Mutations in a minibinder against a PTS EIIA type-2 domain

The binder covers a patch of helices, strands and loops on a PTS EIIA type-2 domain-containing protein from Gammaproteobacteria. This surface mixes leucines and alanines with histidines, charged side chains and exposed backbone. The 78-residue binder meets it mostly through its second helix, with the first helix alongside.

Target sequence: MQQPLDNLLTPERTACQAPGVSKKRLFETIARIISEDQLSLSYDEIFAQFIAREKLGSTGLGAGIAIPHSRIDNCTQPLGTLITLAEPIDYDAPDGRQVDLVFALLVPSEAHQQHLDTLAHIARKFSDAEFCQRLRQAHNTAALYDLATG

Starting binder sequence: GLTKKDKKEILKFLKEQLKEFLKLFKKLIKQVEEFEKNLGDDKKGKEDFDKIFDILEAIHFRYFAVIHYLKNKVREAN

Here is the predicted structure of the unmutated complex.
């Protein structure tokens, strides 16, 4: 049985039609969303961890999808953040396509095997083209959240 | 040249080989985690482990991106 995304998301970590400018600005947006939702986590550290992971190789999945992800100290549970972008951005994805659908994952630094399993689950979910199309068609954050978790 | 049937069979073979790679890679991850458990209070060893794990995770994620790409190419060939 696949783990539903609702265990990873909250409405506060969901953003519909966020400004699409660049990968760096996307990571800034993700860090802001997470740090405002999780006051024990530092914006600067979240941003640095996403940048550090991306340097090891693009976190683009292809077909307009990216799954930025990292591990961080002081995180007590996996945290998902779902973003659709108003304009697609360059992401160095393996298929050369720009990205407009983003699911960021931040996990406790000690969650080694669970991190790999959670990433695999997310990657398989976002390989469902019909699911991704419904997310892209959402008109507001509440609808986006409901589609992702329903 | 290669026929449409040949291309489909080649892609199926590649997907099967990538599945075998994942099985071996998961076994490697398990051995690396057992190594971490044996480090105790070795702070430098734990720092080296974290660097190695991050690289292994990046390889693991790349596997899913390759599988995703191949699935799309097989779909387009049909």
């Amino acid at each position: 049985m696949q783990q539903p995304l609702d265990n990873l998301l909250t409405p506060e970590r969901t953003a519909c039609q966020a400004p699409g400018v660049s990968k760096k600005r996307l990571f800034e947006t993700i860090a802001r969303i997470i740090s405002e939702d999780q006051l024990s986590l530092s914006y600067d550290e979240i941003f640095a961890q996403f940048i550090a992971r991306e340097k090891l190789g693009s976190t683009g999945l292809g077909a307009g999808i990216a799954i930025p992800h990292s591990r961080i100290d002081n995180c007590t549970q996996p945290l998902g953040t779902l973003i659709t972008l108003a304009e697609p951005i360059d992401y160095d994805a393996p298929d050369g396509r720009q990205v407009d659908l983003v699911f960021a994952l931040l996990v406790p630094s000690e969650a080694h095997q669970q991190h790999l399993d959670t990433l695999a689950h997310i990657a398989r979910k976002f390989s469902d083209a019909e699911f991704c199309q419904r997310l892209r068609q959402a008109h507001n954050t509440a609808a986006l959240y409901d589609l992702a978790t329903g | 040249g290669l026929t449409k049937k040949d291309k489909k069979e080649i892609l199926k073979f590649l997907k099967e080989q990538l599945k075998e790679f994942l099985k071996l890679f998961k076994k490697l991850i398990k051995q690396v985690e057992e190594f971490e458990k044996n480090l105790g209070d070795d702070k430098k060893g734990k720092e080296d482990f974290d660097k190695i794990f991050d690289i292994l995770e990046a390889i693991h994620f790349r596997y899913f991106a390759v599988i995703h790409y191949l699935k799309n190419k097989v779909r387009e060939a049909n």

Nothing here is measured in a laboratory, as both the structures and the outcomes are computed predictions. Each design is made from, and compared with, the best one so far, called the parent. All mutations are in the binder, and they carry forward only when a design becomes the parent.

The first design has arginine in place of Lys26, which has no stable contact, and tyrosine in place of Phe61, which lies against target Thr59, Gly60, Ile67 and His69. Adding these mutations should make binding tighter, and the design becomes the parent. Arg26 forms a salt bridge with target Asp117, while Tyr61 keeps most of the ring contacts and hydrogen bonds to the backbone of target Thr59. Either new polar link could account for the gain.

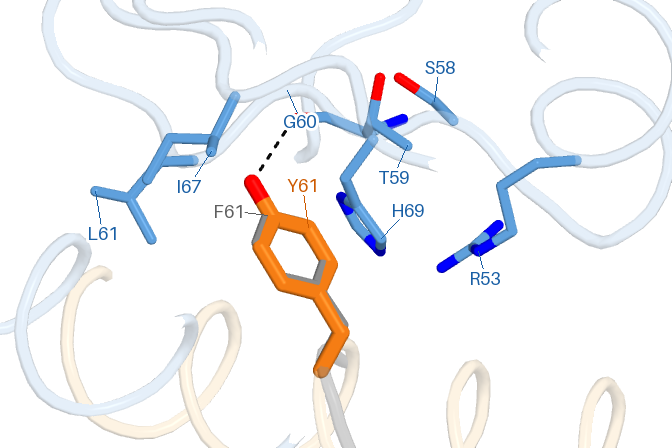
Tyrosine in place of Phe61, with the old side chain gray, the new one orange and target residues, including Thr59, Ile67 and His69, blue. The close-ups each come from a single predicted structure, whose polar contacts are dashed; only those that persist from model to model count as bonds in the text.

Next come leucine in place of Lys30, isoleucine in place of Phe49, glutamate in place of Phe53 and glutamine in place of Asn72. Both phenylalanines touch target His112, and Phe53 also meets target Arg71 and Leu116; the others make little contact. Once these mutations are made, the modelled interaction is severely undermined. Glu53 pairs with target Arg71, but binder Asp50 loses that partner and Ile49 falls out of contact. The new polar bonds probably cannot replace the aromatic packing.

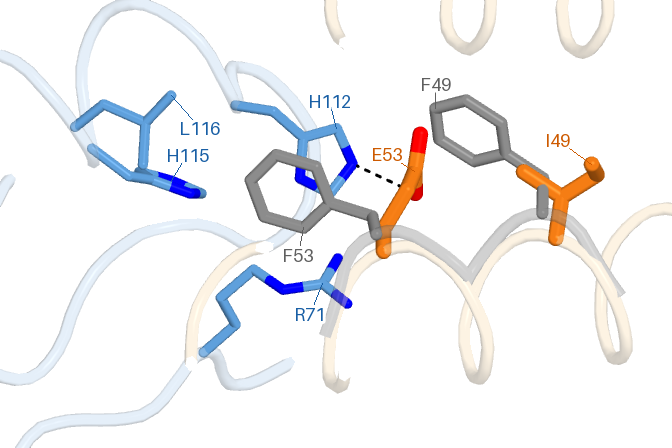
Glutamate in place of Phe53 and isoleucine in place of Phe49, near target Arg71 and His112.

Another design carries glutamine in place of Arg26, the partner of target Asp117, and prolines in place of Arg62 and Phe64. Arg62 grazes target Gly57 and Pro94, and Phe64 covers target Ala120, Ala123 and Arg124. Against the parent, its predicted binding is judged worse. All three positions lose contact and the binder shifts, plausibly because two nearby prolines distort the second helix.

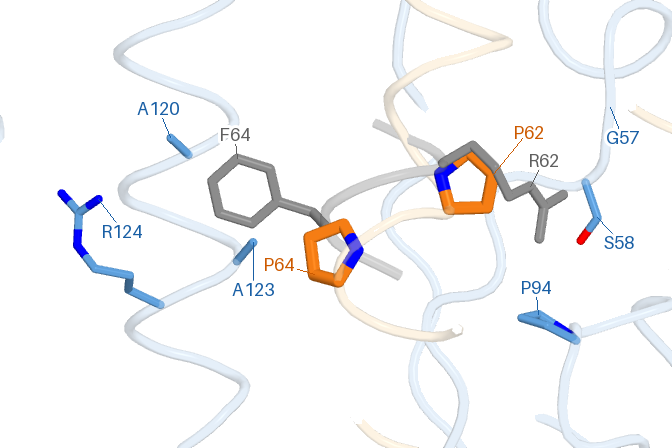
Prolines in place of Arg62 and Phe64, near target Pro94, Ala120 and Arg124.

Methionine in place of Leu22 is combined with glutamine in place of Glu36, tryptophan in place of Phe49 and lysine in place of Tyr61. Leu22 brushes target Arg124, Glu36 and Phe49 contact target His112, and Tyr61 rests on target Thr59, Ile67 and His69. The predicted outcome is a large loss of affinity. No reliable bound arrangement emerges, so contacts cannot explain it, although burying lysine's charge where a ring sat could be costly.

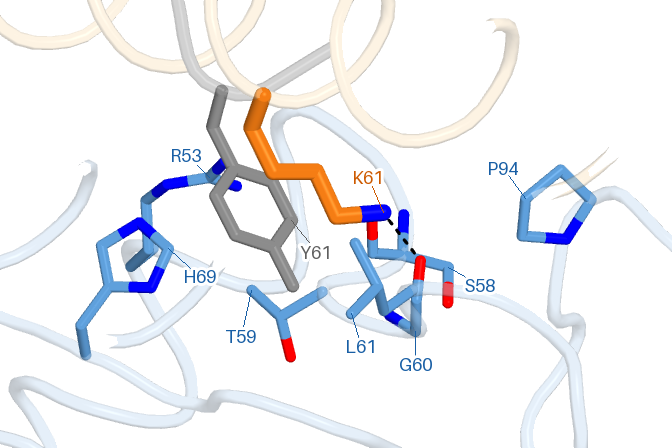
Lysine in place of Tyr61, near target Thr59 and His69.

Aspartate in place of Glu36 shortens a side chain that hydrogen bonds to target His112, while isoleucine in place of Phe53 removes the ring beside target Arg71, His112 and Leu116. As a result, predicted affinity is neither clearly gained nor lost. Asp36 loses the bond and Ile53 keeps only target His112. New first-helix contacts, such as binder Leu24 on target Leu56, may compensate.

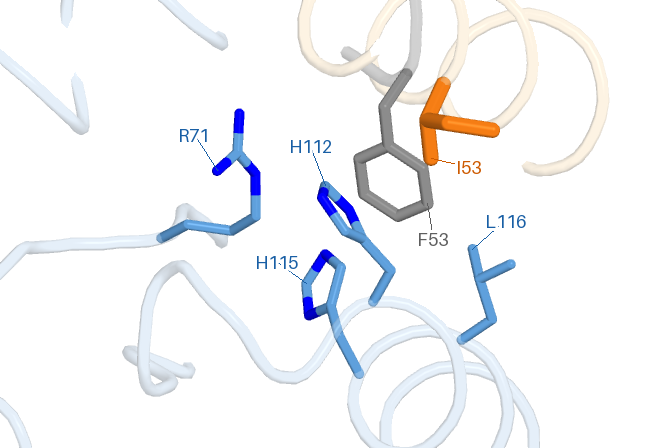
Isoleucine in place of Phe53, near target Arg71, His112 and Leu116.

The next design has methionine in place of Arg26, leucine in place of Tyr61 and aspartate in place of His68. On the target, the old residues contact Asp117, the Thr59 site, and Leu61 with Ser127, respectively. The combination greatly weakens predicted binding. The salt bridge to target Asp117 disappears, binder Leu61 reaches only target Thr59, and Asp68 merely skims target Ser127. These losses probably add up.

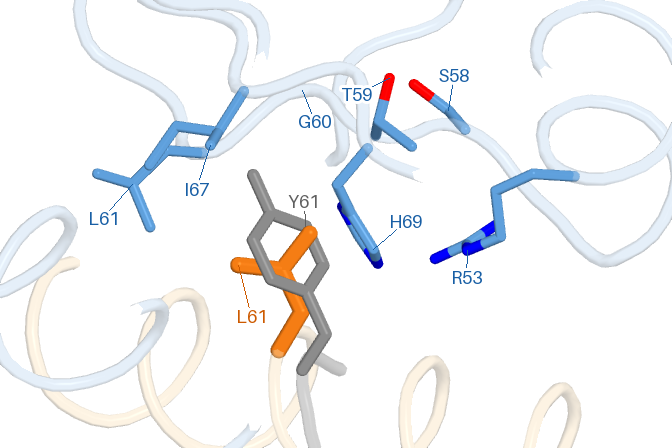
Leucine in place of Tyr61, near target Thr59, Ile67 and His69.

Glutamate in place of Arg26 reverses the charge facing target Asp117, and tyrosine in place of Phe53 adds a hydroxyl to the ring on target Arg71, His112 and Leu116. Adding this pair should leave binding about the same. Glu26 rests on target Gln113, while Tyr53 stays against target Arg71 and His112 and bonds to the latter's backbone. That bond may offset the lost salt bridge, or the bridge may matter little.

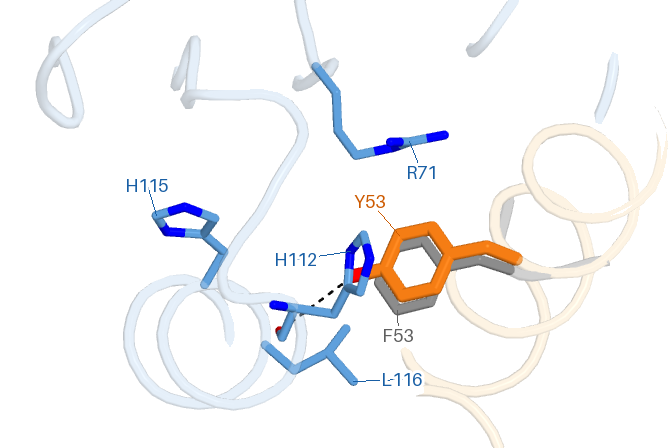
Tyrosine in place of Phe53, near target Arg71 and His112.

Serine in place of Glu33 comes with proline in place of Ala65 and glutamate in place of Lys71. Glu33 contacts target His112 and Gln113, Ala65 touches target Leu61, and Lys71 has no lasting partner. Once these mutations are made, the modelled interaction is greatly strengthened, giving a new parent. Glu71 forms a salt bridge with target Arg124, Pro65 adds target Pro94, and Ser33 largely withdraws. Turning a positive charge negative near an arginine is a plausible cause, though it is not tested alone.

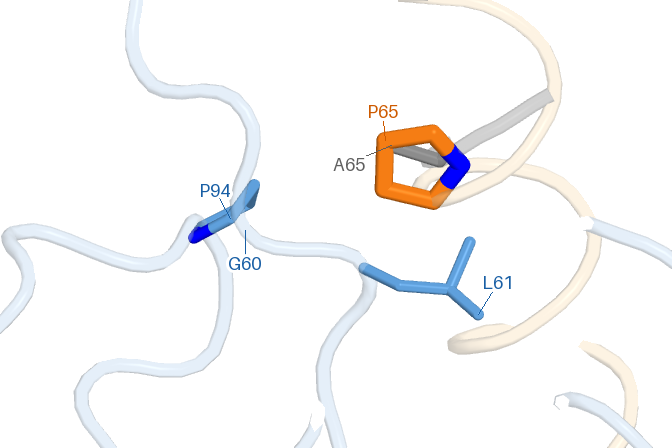
Proline in place of Ala65, near target Gly60, Leu61 and Pro94.

This parent receives leucine in place of Phe25, methionine in place of Glu57 and asparagine in place of Arg75. Phe25 touches target Leu116 and Arg75 grazes target Ser127. Glu57 pairs with target Arg53, hydrogen bonds to target His69 and lies along target Leu116 and Leu119. The variant's computed binding is judged far worse. Met57 contacts only target His115 and Leu116, and the other two positions disengage. Methionine's inability to replace the carboxylate's bonds probably contributes.

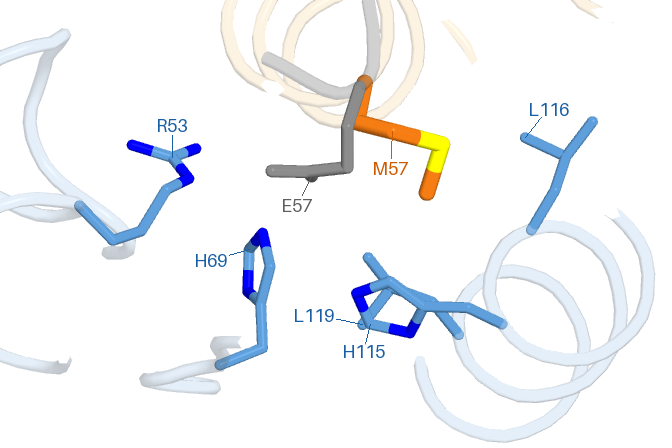
Methionine in place of Glu57, near target Arg53, His69 and Leu116.

Phenylalanine in place of Ile29, leucine in place of Glu57 and tyrosine in place of His60 alter three residues that touch target Leu116. The prediction is a large loss of affinity. Phe29 and Tyr60 retain that contact, with Tyr60 adding a backbone hydrogen bond, but Leu57 meets only target His115. Again, a nonpolar residue seems poorly suited to the site beside target Arg53 and His69.

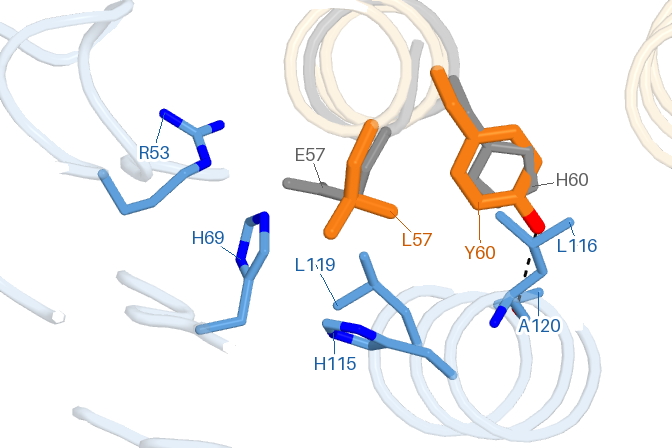
Leucine in place of Glu57 and tyrosine in place of His60, near target Arg53, His69 and Leu116.

Another design has lysine in place of Glu36, glutamate in place of Asp50 and leucine in place of Phe64. Glu36 bonds to target His112, Asp50 to target Arg71, and Phe64 covers target Ala120, Ala123 and Arg124. As a result of these mutations, predicted affinity is lost. Glu50 keeps the salt bridge and bonds to target His112, but Lys36 loses its hydrogen bond and Leu64 no longer reaches target Arg124. Reduced packing by the first helix may also contribute.

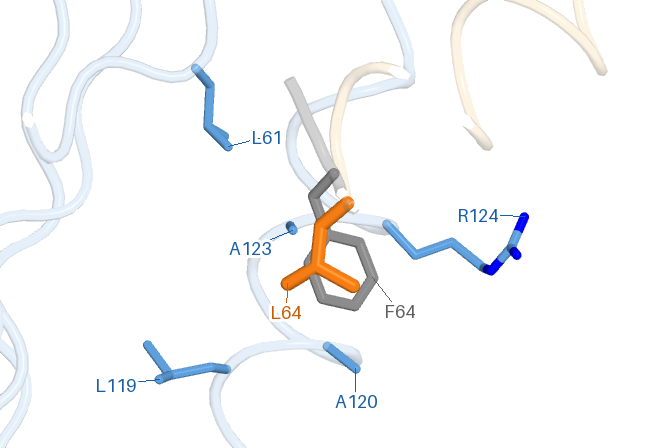
Leucine in place of Phe64, near target Ala120, Ala123 and Arg124.

Lysine in place of Leu18 and phenylalanine in place of Arg62 change residues resting on target Arg124 and Pro94, respectively. The pair weakens predicted binding. Neither new residue holds a contact, and binder Glu71 loses its salt bridge to target Arg124. A positive lysine may disturb the arrangement around that arginine.

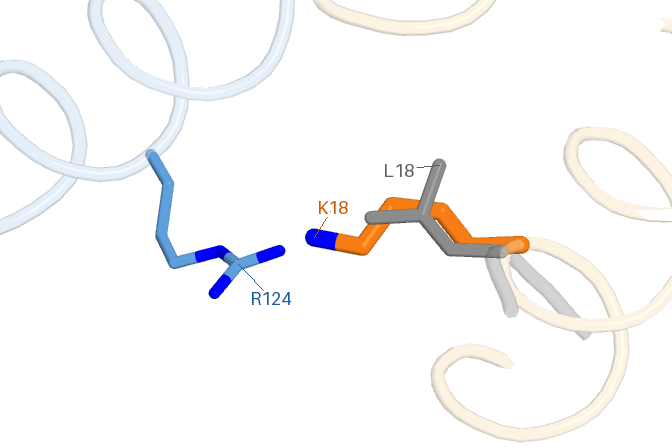
Lysine in place of Leu18, shown with target Arg124.

Glutamate in place of Asp50 and leucine in place of Phe64 return, facing target Arg71 and the target helix around Ala120. With them come glutamate in place of Gln31, which lacks a contact, and serine in place of Pro65, which touches target Leu61 and Pro94. Adding all four should make binding tighter, and this design becomes the parent. Glu50 links target Arg71 and His112, Leu64 fits against target Leu119, Ala120 and Ala123, Ser65 keeps target Leu61, and Glu31 stays free. Removing proline may relax the helix. The opposite outcome of Glu50 and Leu64 alongside Lys36 suggests that the accompanying mutations matter.

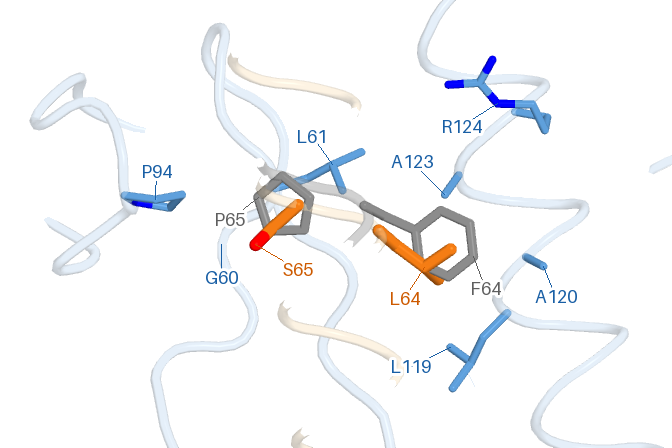
Leucine in place of Phe64 and serine in place of Pro65, near target Leu61, Leu119 and Ala123.

Next are isoleucine in place of Phe53, glycine in place of Ala58, glutamine in place of Tyr69 and proline in place of Glu76. Their original target partners include Arg71, Leu56, Asp95 and Arg97, respectively. Once these mutations are made, the predicted interaction is badly undermined. Ile53 holds only target His112, Gly58 and Gln69 make glancing contact, and Pro76 cannot form the old salt bridge. Since Ile53 is tolerated in an earlier design, the other lost contacts, or helix destabilization by glycine and proline, probably contribute.

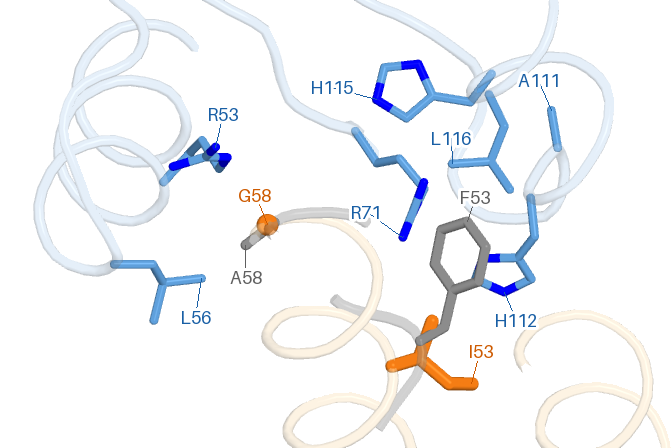
Isoleucine in place of Phe53 and glycine in place of Ala58, near target Leu56, Arg71 and His112.

Phenylalanine in place of Arg26 joins alanine in place of Phe49, glutamine in place of Glu50 and aspartate in place of Glu57. Phe49 touches target His112, and the charged residues pair with target Asp117, Arg71 and Arg53, respectively. Compared with the parent, predicted binding is judged far worse. Those salt bridges vanish and Ala49 makes no contact, although Phe26 lies on target Gln113 and Leu116. Asp57 still bonds to target His69 but appears too short to reach target Arg53.

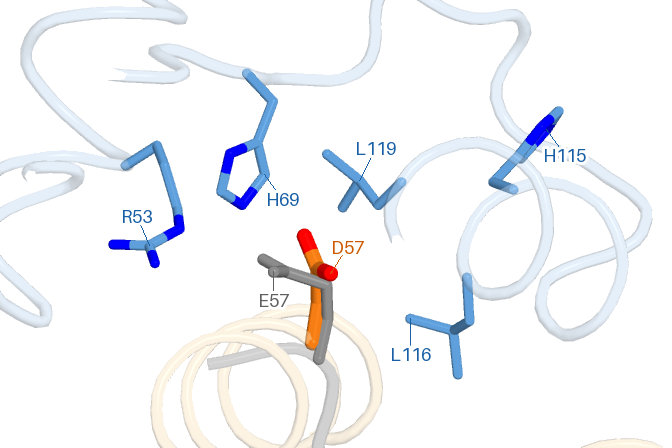
Aspartate in place of Glu57, near target Arg53 and His69.

A further design has methionine in place of Ile29, arginine in place of Glu50, isoleucine in place of Phe53 and aspartate in place of Asn72. Ile29 touches target Leu116, Glu50 and Phe53 share target Arg71 and His112, and Asn72 brushes target Ala63. The expected outcome is a large loss of affinity. Met29 keeps its contact and Asp72 has none. Arg50 turns to target Asp73 and Ile53 retains only target His112, so both abandon target Arg71, which probably repels the new arginine.

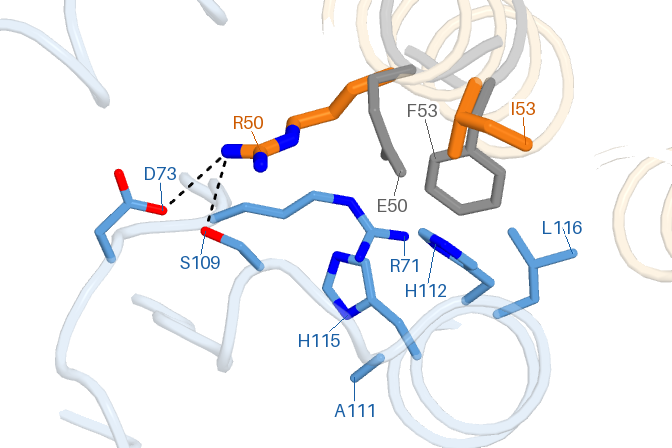
Arginine in place of Glu50 and isoleucine in place of Phe53, near target Arg71, Asp73 and His112.

Glutamine in place of Glu50 and threonine in place of Phe53 change only that pair facing target Arg71 and His112. As a result, much predicted affinity is lost. Both new residues scarcely reach the target, and binder Glu57 switches its salt bridge from target Arg53 to target Arg71. The acid and ring together may help keep neighbouring charge pairs in position.

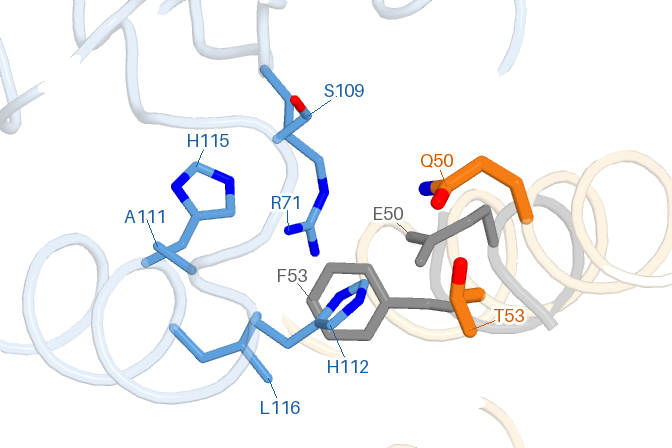
Glutamine in place of Glu50 and threonine in place of Phe53, near target Arg71 and His112.

Isoleucine in place of Leu18 is combined with tyrosine in place of His60, phenylalanine in place of Tyr61 and alanine in place of Arg62. Their original target contacts include Arg124, Leu116, Thr59 and, faintly, Pro94, respectively. The set greatly weakens predicted binding. Tyr60 gains a backbone bond to target Leu116, Phe61 stays packed without its hydrogen bond, and Ile18 and Ala62 make little or no contact. The missing hydroxyl or crowding by Tyr60 could be responsible, but the contacts do not settle this.

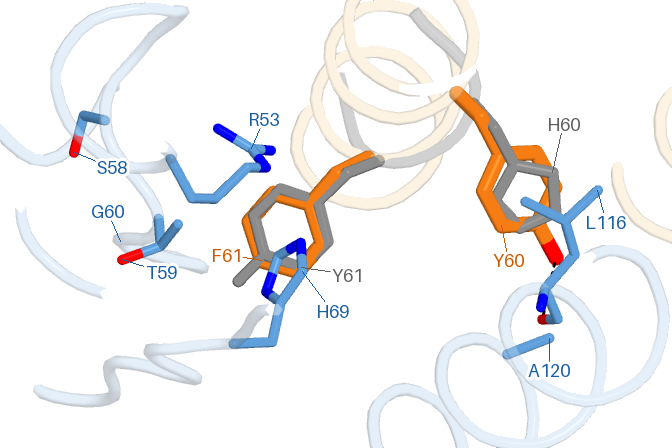
Phenylalanine in place of Tyr61 and tyrosine in place of His60, near target Thr59, His69 and Leu116.

The best design overall carries Arg26, Glu31, Ser33, Glu50, Tyr61, Leu64, Ser65 and Glu71. Its interface is modelled with confidence, and its predicted binding is far better than that of the starting binder.

Final binder sequence: GLTKKDKKEILKFLKEQLKEFLKLFRKLIKEVSEFEKNLGDDKKGKEDFEKIFDILEAIHYRYLSVIHYLENKVREAN

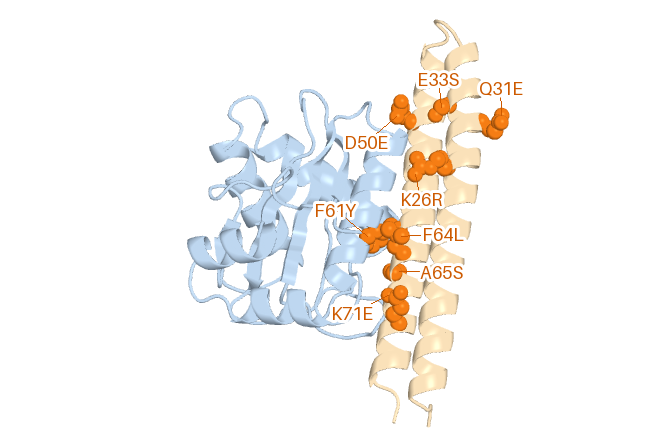
The final complex, with the target pale blue, the binder pale orange and side chains that differ from the start as orange spheres.

For this target, the predictions favor a second helix that sets acids against the target's arginines, with packing residues between them, although each preference is inferred from combined mutations. Binder position 57 appears to need both the charge and the length of glutamate to engage target Arg53 and His69. Acids at binder positions 50 and 54 meet target Arg71, while Glu71 and Glu76 meet target Arg124 and Arg97.

The favored packing uses binder Phe49 and phenylalanine or tyrosine at position 53 against target His112, with isoleucine at 53 tolerated in only one setting. Binder Tyr61 supplies a ring and a hydrogen bond at target Thr59, and leucine or phenylalanine at binder position 64 covers target Ala120 and Ala123. From the first helix, Leu18 rests on target Arg124, Phe25 and Ile29 cover target Leu116, and Arg26 offers an apparently replaceable salt bridge to target Asp117. The predictions argue against a nonpolar or shorter residue at binder position 57, losing the acid at 50, nonaromatic residues at 61, tyrosine at 60, lysine at 18 or 36, and prolines at 62 and 64, even though proline is accommodated at 65.